The target is Immunity protein 53 from Eubacteriales, possibly a single domain of it: MKDTKTEFYQAVSCGQEIEFSYNGKHYFESRDSNNDWYIYCEESKEKQRFISSNELLLHAKFADKNINDIWEDIIIDYIL

The starting nanobody, numbered sequentially along the chain, was: EVQLQASGGGLVQAGGSLRLSCAASRSIANFYILGWYRQAPGKQRELVASIIDRDIEVYPDSVKGRFAISRDNAENTVYLQMNSLKPEDTAVYYCNTYLYSGEEFWGQGTQVTVSS

Predicted structure:
């Protein structure tokens, strides 16, 4: 639990790419060519964009929930 | 509204240490993200340390092992302990916070200059 939070926060805040799963859906977090932060859901093909890592942490949605409500169900697959 | 006041900058020789302080105008116990950033002339502002969700500390590789963020909730103050300073740490340092509401606040910068 705490290790998942720590890895996620570290990767996102420091500009690393991260792949993770939630409720059977697969997500990718990275930065785009405009240096915005984004989360992409492979299943829905939807992309959420944020102007900073902190905005991502505050506002990203996963089936209407924020990341801070779902840590027990997050599985980190890769940090690049 | 939250006012943040950063202080503690100065001139220091390479290998030296400084401790920056960021005093908040209200309790910091319920702040979501507490952070220190820096910006050198001609460069983009970059994260140097943060405390997220009360107790998770984050550091980029450039400062990991040398810088430590901490807080004192009784004093409503966030600290950045900077050790083993290098000339490339020269920058204006800013503190920043996000509330759980999503509101963001920035402090004024404090200059840190590390001479070789």
């Amino acid at each position: 639990m705490k290790d998942t939070k720590t890895e996620f926060y570290q990767a996102v805040s420091c500009g690393q790419e991260i792949e993770f799963s939630y409720n059977g859906k697969h997500y990718f977090e990275s930065r785009d060519s405009n240096n915005d932060w984004y989360i992409y859901c492979e299943e829905s093909k939807e992309k959420q964009r944020f102007i900073s890592s902190n905005e991502l942490l505050l506002h990203a949605k996963f089936a209407d929930k924020n990341i801070n409500d779902i840590w027990e169900d997050i599985i980190i697959d890769y940090i690049l | 509204e939250v006012q943040l006041q950063a202080s503690g900058g100065g001139l220091v020789q390479a290998g030296g240490s400084l401790r920056l302080s960021c005093a908040a105008s209200r309790s910091i116990a319920n702040f979501y993200i507490l952070g220190w950033y820096r910006q050198a002339p001609g460069k983009q502002r970059e994260l140097v340390a943060s405390i997220i969700d009360r107790d998770i500390e984050v550091y980029p590789d450039s400062v990991k092992g040398r810088f430590a963020i901490s807080r004192d909730n009784a004093e409503n103050t966030v600290y950045l302990q900077m050790n083993s300073l290098k000339p490339e740490d020269t920058a204006v340092y800013y503190c920043n916070t996000y509330l759980y509401s999503g509101e963001e606040f920035w402090g004024q910068g404090t200059q840190v200059t590390v001479s070789s």

All structures and outcomes here came from computational prediction, and none was tested experimentally.

The first variant combined Tyr32→Ser in CDR1 with Tyr98→Trp in CDR3 and was predicted to be very harmful, leaving the starting nanobody as the reference. Tyr32 had rested on the target's Leu57 and Leu58 and hydrogen-bonded to Asn68, while Tyr98 lay against Asn54 and Leu58. The variant could not be placed reliably. Serine may have left the leucines uncovered, or tryptophan may have crowded them.

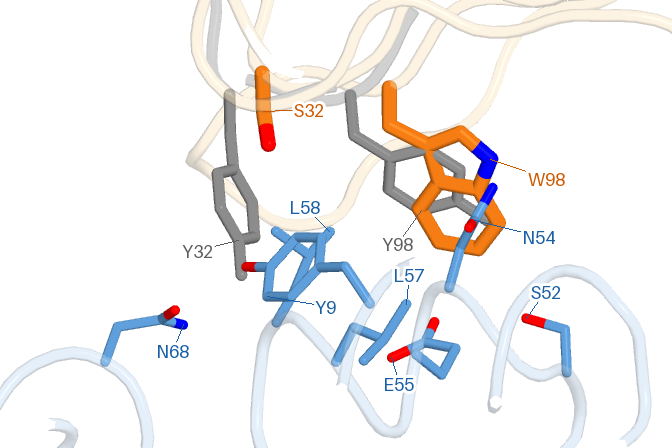
Tyr98→Trp and Tyr32→Ser near the target's Asn54, Leu57, Leu58 and Asn68, with old side chains gray, new ones orange and target residues blue. The close-ups each come from a single predicted structure, whose polar contacts are dashed; the description keeps to bonds found in a majority of the models.

With Tyr32→Asp and the CDR2 replacement Ile56→Val, predicted binding was weaker. Asp32 kept the target's Leu58 but lost Leu57 and Asn68, whereas Val56 still met Thr6 and Tyr9 and added Lys5. The binder's Tyr100 picked up the target's Leu58 and His59, while framework Tyr37 lost its hydrogen bond to the target's Asn54. A carboxylate beside exposed leucines seemed the likelier liability.

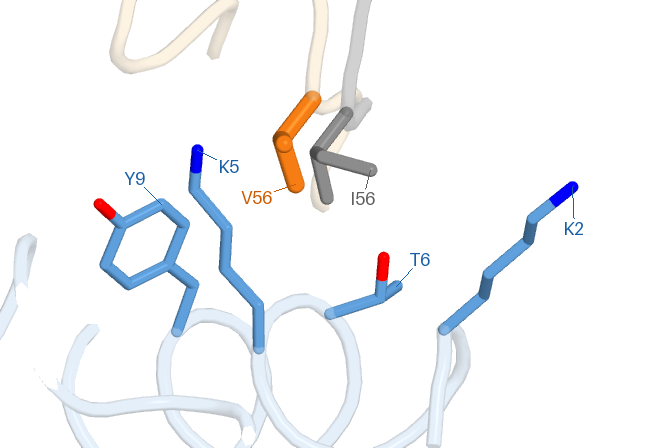
Ile56→Val with the target's Lys2, Lys5, Thr6 and Tyr9.

Ile33→Lys, Asp55→Thr, Tyr59→Gly and Gly102→Ser together had a strongly negative predicted effect. In the reference, Ile33 leaned on the target's Asn54, Asp55 formed a salt bridge with Lys2, the Tyr59 backbone bonded to Gln10, and Gly102 only grazed Leu58. No dependable complex emerged. Losing the charge pair or loosening the backbone with glycine could each have contributed.

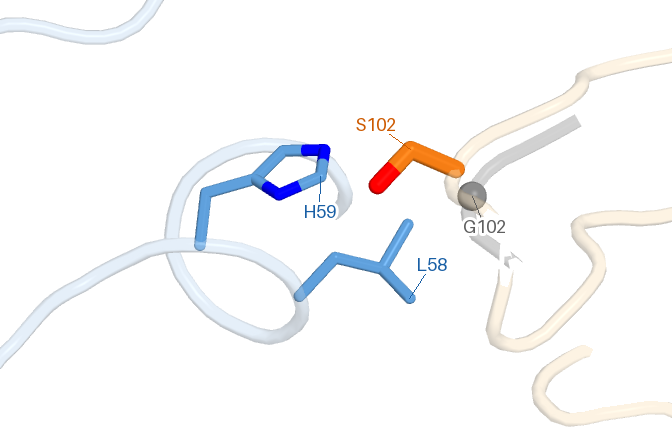
Gly102→Ser overlaid on the reference pose, beside the target's Leu58 and His59.

A variant carrying Ile52→Gln, Ile56→Lys, Leu99→Thr and Tyr100→Phe was predicted to be highly deleterious. Its binding mode was uncertain, but the old contacts pointed toward CDR2. Both isoleucines had pressed against the target's Tyr9, whereas binder residues 99 and 100 hardly reached Leu58. Polar side chains would cover the tyrosine ring less well, and Lys56 would bring positive charge near the target's Lys5.

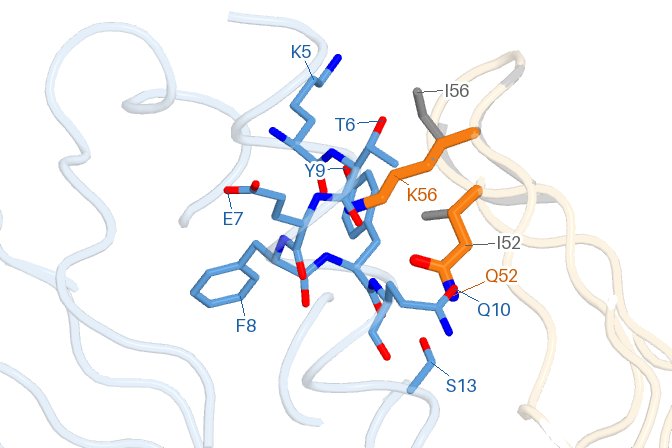
Ile52→Gln and Ile56→Lys overlaid on the reference pose, with the target's Lys5, Thr6, Tyr9, Gln10 and Ser13.

Predicted binding was also much weaker with Ile56→Asp and Tyr98→His, which gave no credible docking. Ile56 had supplied a nonpolar surface to the target's Thr6 and Tyr9, and Tyr98 had done so for Leu58. Aspartate is costly to bury and histidine is smaller and more polar than tyrosine, so either patch may have suffered.

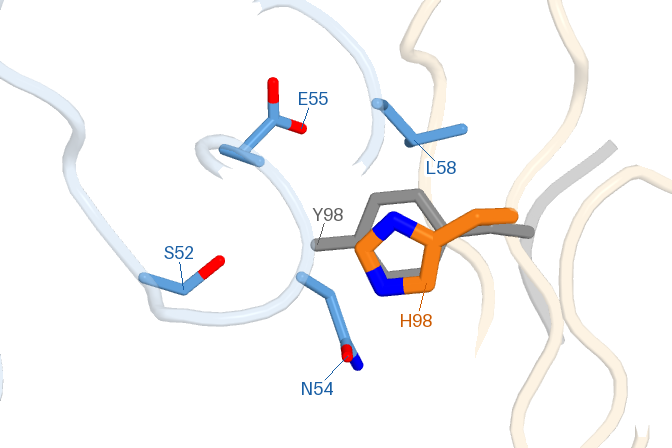
Tyr98→His with the target's Ser52, Asn54, Glu55 and Leu58.

Pairing Ile56→Met with Tyr98→Ser was predicted to be severely harmful, and the nanobody's position was again unresolved. Methionine preserved hydrophobicity beside the target's Thr6 and Tyr9, though with more flexibility. Serine was the more drastic change, probably too short to reach Asn54 and Leu58 as the tyrosine had.

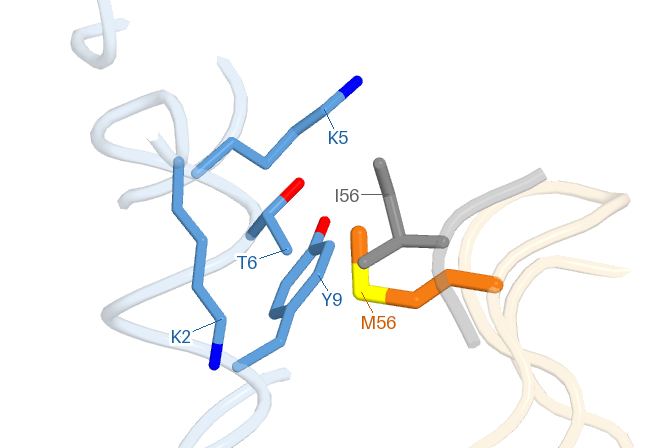
Ile56→Met with the target's Lys2, Lys5, Thr6 and Tyr9.

For Ile33→Asn with Val58→Met, the predicted effect was strongly negative. Ile33 had contacted the target's Asn54, and the binder's Val58 had sat against Tyr9 and Gln10. Both were compact, branched and nonpolar. Without a trustworthy model, added polarity at 33 could not be distinguished from added length at 58 as the cause.

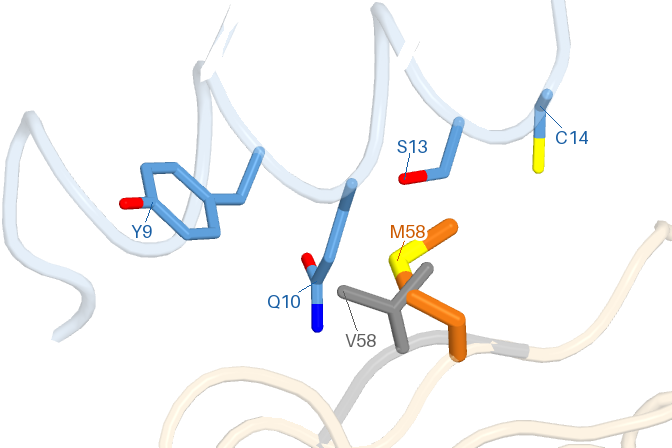
Val58→Met with the target's Tyr9, Gln10, Ser13 and Cys14.

Ile52→Met, Asp53→Thr, Tyr98→Ser and Gly102→Tyr were jointly predicted to be very deleterious, and yielded no convincing complex. Threonine could not reproduce the salt bridge from Asp53 to the target's Lys5, and methionine changed the shape presented to Tyr9. In CDR3, the ring that had covered the target's Leu58 was removed, and a new one at the more peripheral position 102 apparently did not rescue the combination.

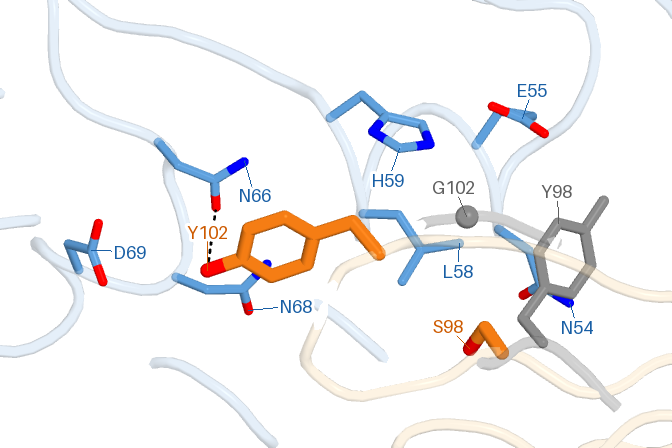
Gly102→Tyr and Tyr98→Ser near the target's Asn54, Glu55, Leu58 and His59.

The combination of Tyr32→Phe and Gly102→Ser was predicted to be beneficial and became the reference. Phe32 stayed on the target's Leu57 and Leu58 without the hydrogen bond to Asn68, suggesting that the ring mattered more than the hydroxyl. Ser102 hydrogen-bonded to the target's His59, which glycine had not done. The binder's Asp53 and Tyr100 settled against the target's Lys5 and Leu58 respectively, although the bond from Tyr37 to the target's Asn54 disappeared.

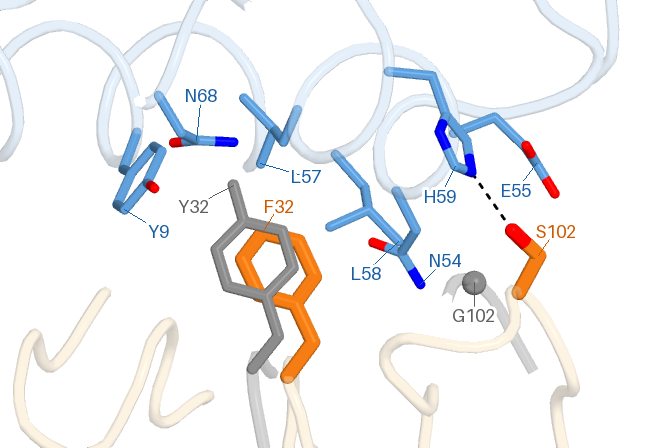
Tyr32→Phe and Gly102→Ser with the target's Leu57, Leu58, His59 and Asn68.

Predicted binding was stronger with Ile33→Val, Tyr98→Leu, Tyr100→Arg and Ser102→Gly, and all were carried forward. Val33 still met the target's Asn54. Leu98 covered Asn54, Glu55 and Leu58 as tyrosine had in the reference, minus a hydrogen bond to Glu55. Arg100 scarcely touched Leu58, and Gly102 gave up the His59 bond. Elsewhere, the binder's Tyr37 regained the target's Asn54 and Phe32 reached Asn68, but the binder's Glu104 came close to the like-charged Glu55. These mixed changes did not clearly explain the gain.

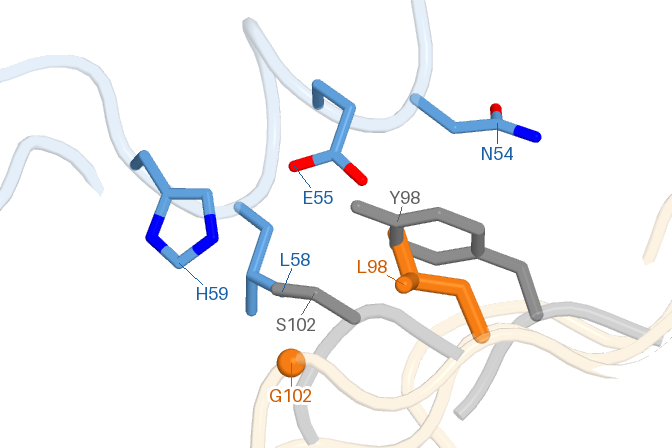
Tyr98→Leu and Ser102→Gly with the target's Asn54, Glu55, Leu58 and His59.

Ile52→Arg, Leu98→Val and Leu99→Thr had a large negative predicted effect, with no reliable placement on the target. Arginine put a long, charged side chain where isoleucine had met the target's Tyr9. Valine, shorter than leucine, may have failed to span Asn54, Glu55 and Leu58. The binder's Leu99 had made little contact to lose.

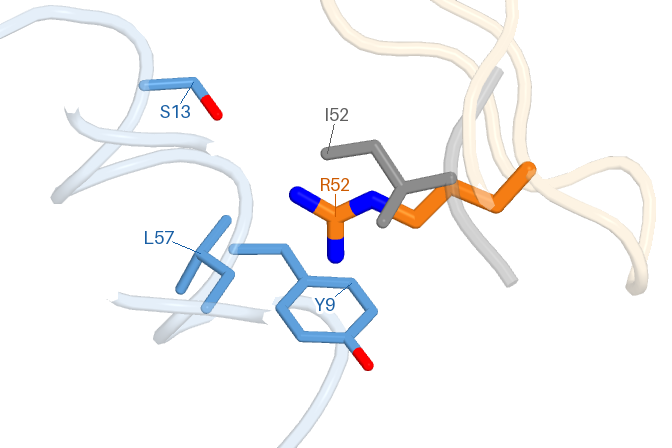
Ile52→Arg overlaid on the reference pose, with the target's Tyr9, Ser13 and Leu57.

Introducing Val33→Gln, Tyr59→Asp and Leu98→Asp was predicted to be extremely harmful. The pose was too uncertain to interpret, but Asp98 would have put negative charge where leucine had touched the target's Glu55 and Leu58, inviting repulsion and poor packing. The other replacements altered the binder's contact with the target's Asn54 and the residue whose backbone held Gln10.

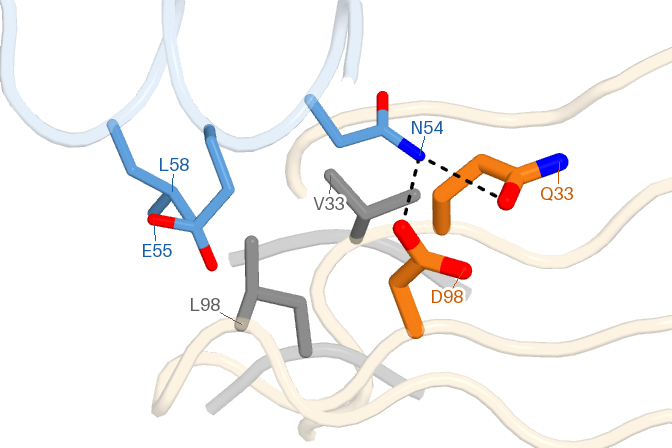
Leu98→Asp and Val33→Gln with the target's Asn54, Glu55 and Leu58.

With Ile52→Leu, Tyr59→Phe and Leu98→Ile, predicted binding was far weaker. Leu52 kept the target's Tyr9, but Ile98 retained only Asn54, losing Glu55 and Leu58. Phe59 merely brushed the target's Cys14, and the backbone bond to Gln10 passed to the binder's Glu57. Framework Tyr37 and Gln44 lost their bonds to the target's Asn54 and Asn34. Even these conservative replacements appeared to shift the whole nanobody.

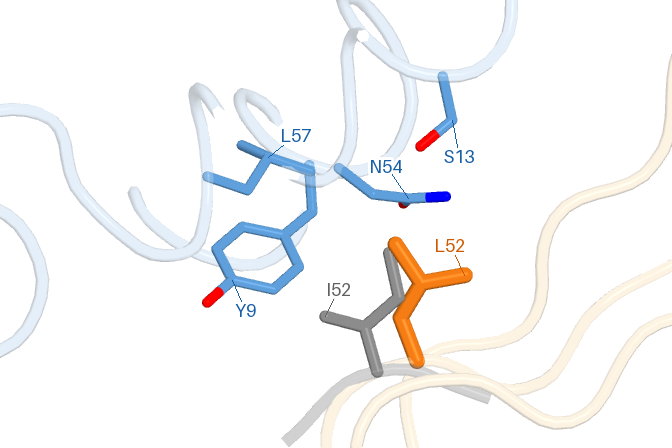
Ile52→Leu with the target's Tyr9, Ser13, Asn54 and Leu57.

Phe32→Trp with Tyr59→Phe was predicted to be strongly deleterious. Trp32 held the target's Leu57 and Leu58 and exchanged Asn68 for Tyr9 and Asn54, while the binder's Tyr37, Asp53 and Leu98 lost contacts with Asn54, Tyr9 and Leu58 respectively. The larger ring may have displaced its neighbors. However, the Gln10 bond again moved to the binder's Glu57, which also cast suspicion on Phe59, common to this variant and the previous one.

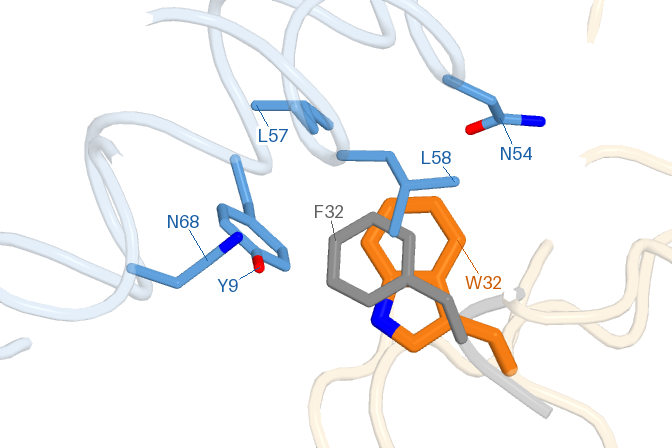
Phe32→Trp with the target's Tyr9, Asn54, Leu57, Leu58 and Asn68.

Asn96→Tyr, Leu99→Ser and Gly102→Ser, all in CDR3, were predicted to be helpful, and this variant became the reference. Asn96 had barely reached the target's Asn54, but the longer tyrosine hydrogen-bonded to it. Ser102 bonded to the target's Glu55 and His59, while Ser99 remained marginal. The binder's Glu104 was no longer close to Glu55, and Phe32 left the target's Asn68. Better polar pairing plausibly accounted for the gain.

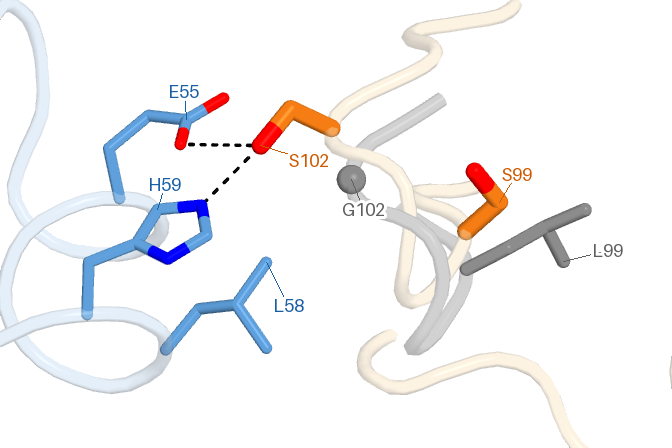
Gly102→Ser and Leu99→Ser with the target's Glu55, Leu58 and His59.

The predicted effect of Val33→Ile, Ile52→Gln, Asp53→Asn and Arg100→Tyr was strongly negative. Binder positions 33 and 100 kept much the same contacts. Gln52 and Asn53 both stayed on the target's Tyr9 and formed hydrogen bonds, to Ser13 and Tyr9 respectively, but the salt bridge to Lys5 was gone. The binder's Leu47 and Val58 also came away from Ser13 and Tyr9. The new bonds seemed a poor exchange for charge pairing and nonpolar packing.

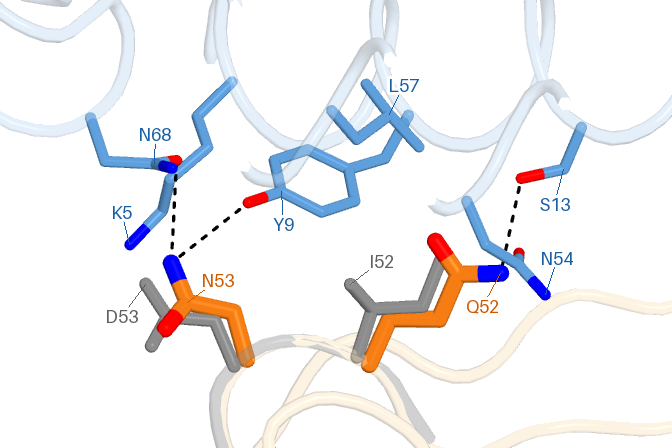
Asp53→Asn and Ile52→Gln with the target's Lys5, Tyr9 and Ser13.

Tyr96→Phe, Ser99→Tyr and Ser102→Gly gave weaker predicted binding. Lacking hydroxyls, Phe96 lost the bond to the target's Asn54, and Gly102 those to Glu55 and His59. Tyr99 added almost no contact despite its size, and the binder's Glu104 again approached the target's Glu55. This supported a role for the hydroxyls at 96 and 102 without separating their contributions.

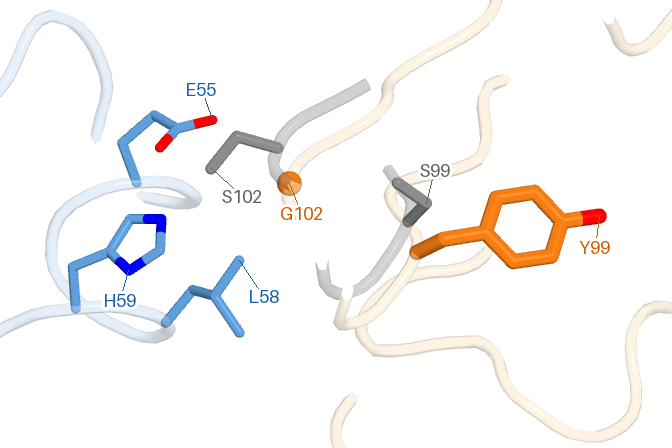
Ser102→Gly and Ser99→Tyr with the target's Glu55, Leu58 and His59.

A variant with Ile52→Val, Val58→Tyr, Tyr96→Thr and Ser102→Thr was predicted to be very harmful and had no well-defined pose. It shrank one side chain against the target's Tyr9 and greatly enlarged another. Thr96 was probably too short to reach the target's Asn54, and the extra methyl of Thr102 may have hindered bonding to Glu55 and His59.

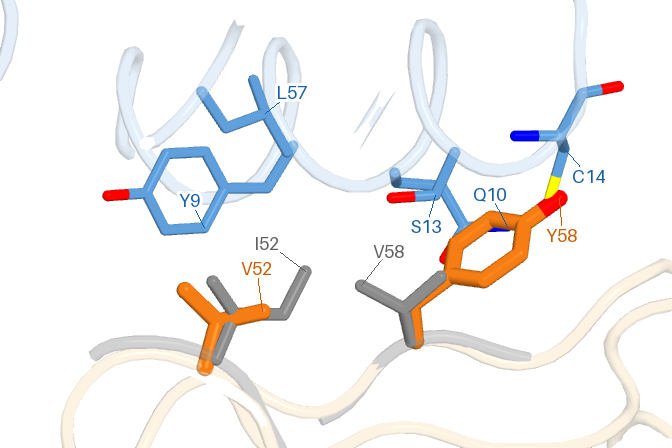
Val58→Tyr and Ile52→Val overlaid on the reference pose, with the target's Tyr9, Gln10, Ser13 and Cys14.

The best design overall carried Tyr32→Phe, Ile33→Val, Asn96→Tyr, Tyr98→Leu, Leu99→Ser, Tyr100→Arg and Gly102→Ser. Its interface was modelled with confidence, and its predicted binding was much stronger than that of the starting nanobody.

Its sequence was: EVQLQASGGGLVQAGGSLRLSCAASRSIANFFVLGWYRQAPGKQRELVASIIDRDIEVYPDSVKGRFAISRDNAENTVYLQMNSLKPEDTAVYYCYTLSRSSEEFWGQGTQVTVSS

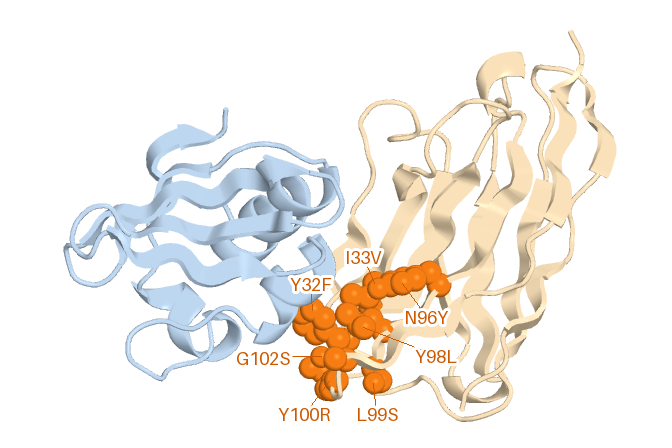
The final complex, with the target pale blue, the binder pale orange and side chains that differ from the start as orange spheres.

The predictions favored a binder that covered two helical patches of this target, although replacements were always made in groups, so individual preferences remained inferences. Around the target's Tyr9, they favored the original CDR2: compact nonpolar Ile52, Ile56 and Val58, an acidic Asp53 paired with the target's Lys5, and Tyr59 with its backbone bonded to Gln10. Framework Leu47 and Gln44 added contacts with the target's Ser13 and Asn34.

At the other patch, they favored phenylalanine at binder position 32 over the target's Leu57 and Leu58, with a small branched hydrophobe at 33 and leucine at 98 against Asn54. Hydroxyls suited the polar residues there, with the binder's Tyr37 and Tyr96 bonding to the target's Asn54, and Ser102 to Glu55 and His59. Binder positions 99 and 100 contributed little direct contact.

The predictions disfavored variants that put polar or charged side chains on the target's Tyr9 or leucine patch in place of nonpolar ones, removed the charge at binder position 53, or replaced Tyr59. Hydrophobicity alone was not enough, since variants with tryptophan at 32 or 98, valine or isoleucine at 98, or a larger residue at binder position 58 all had much weaker predicted binding.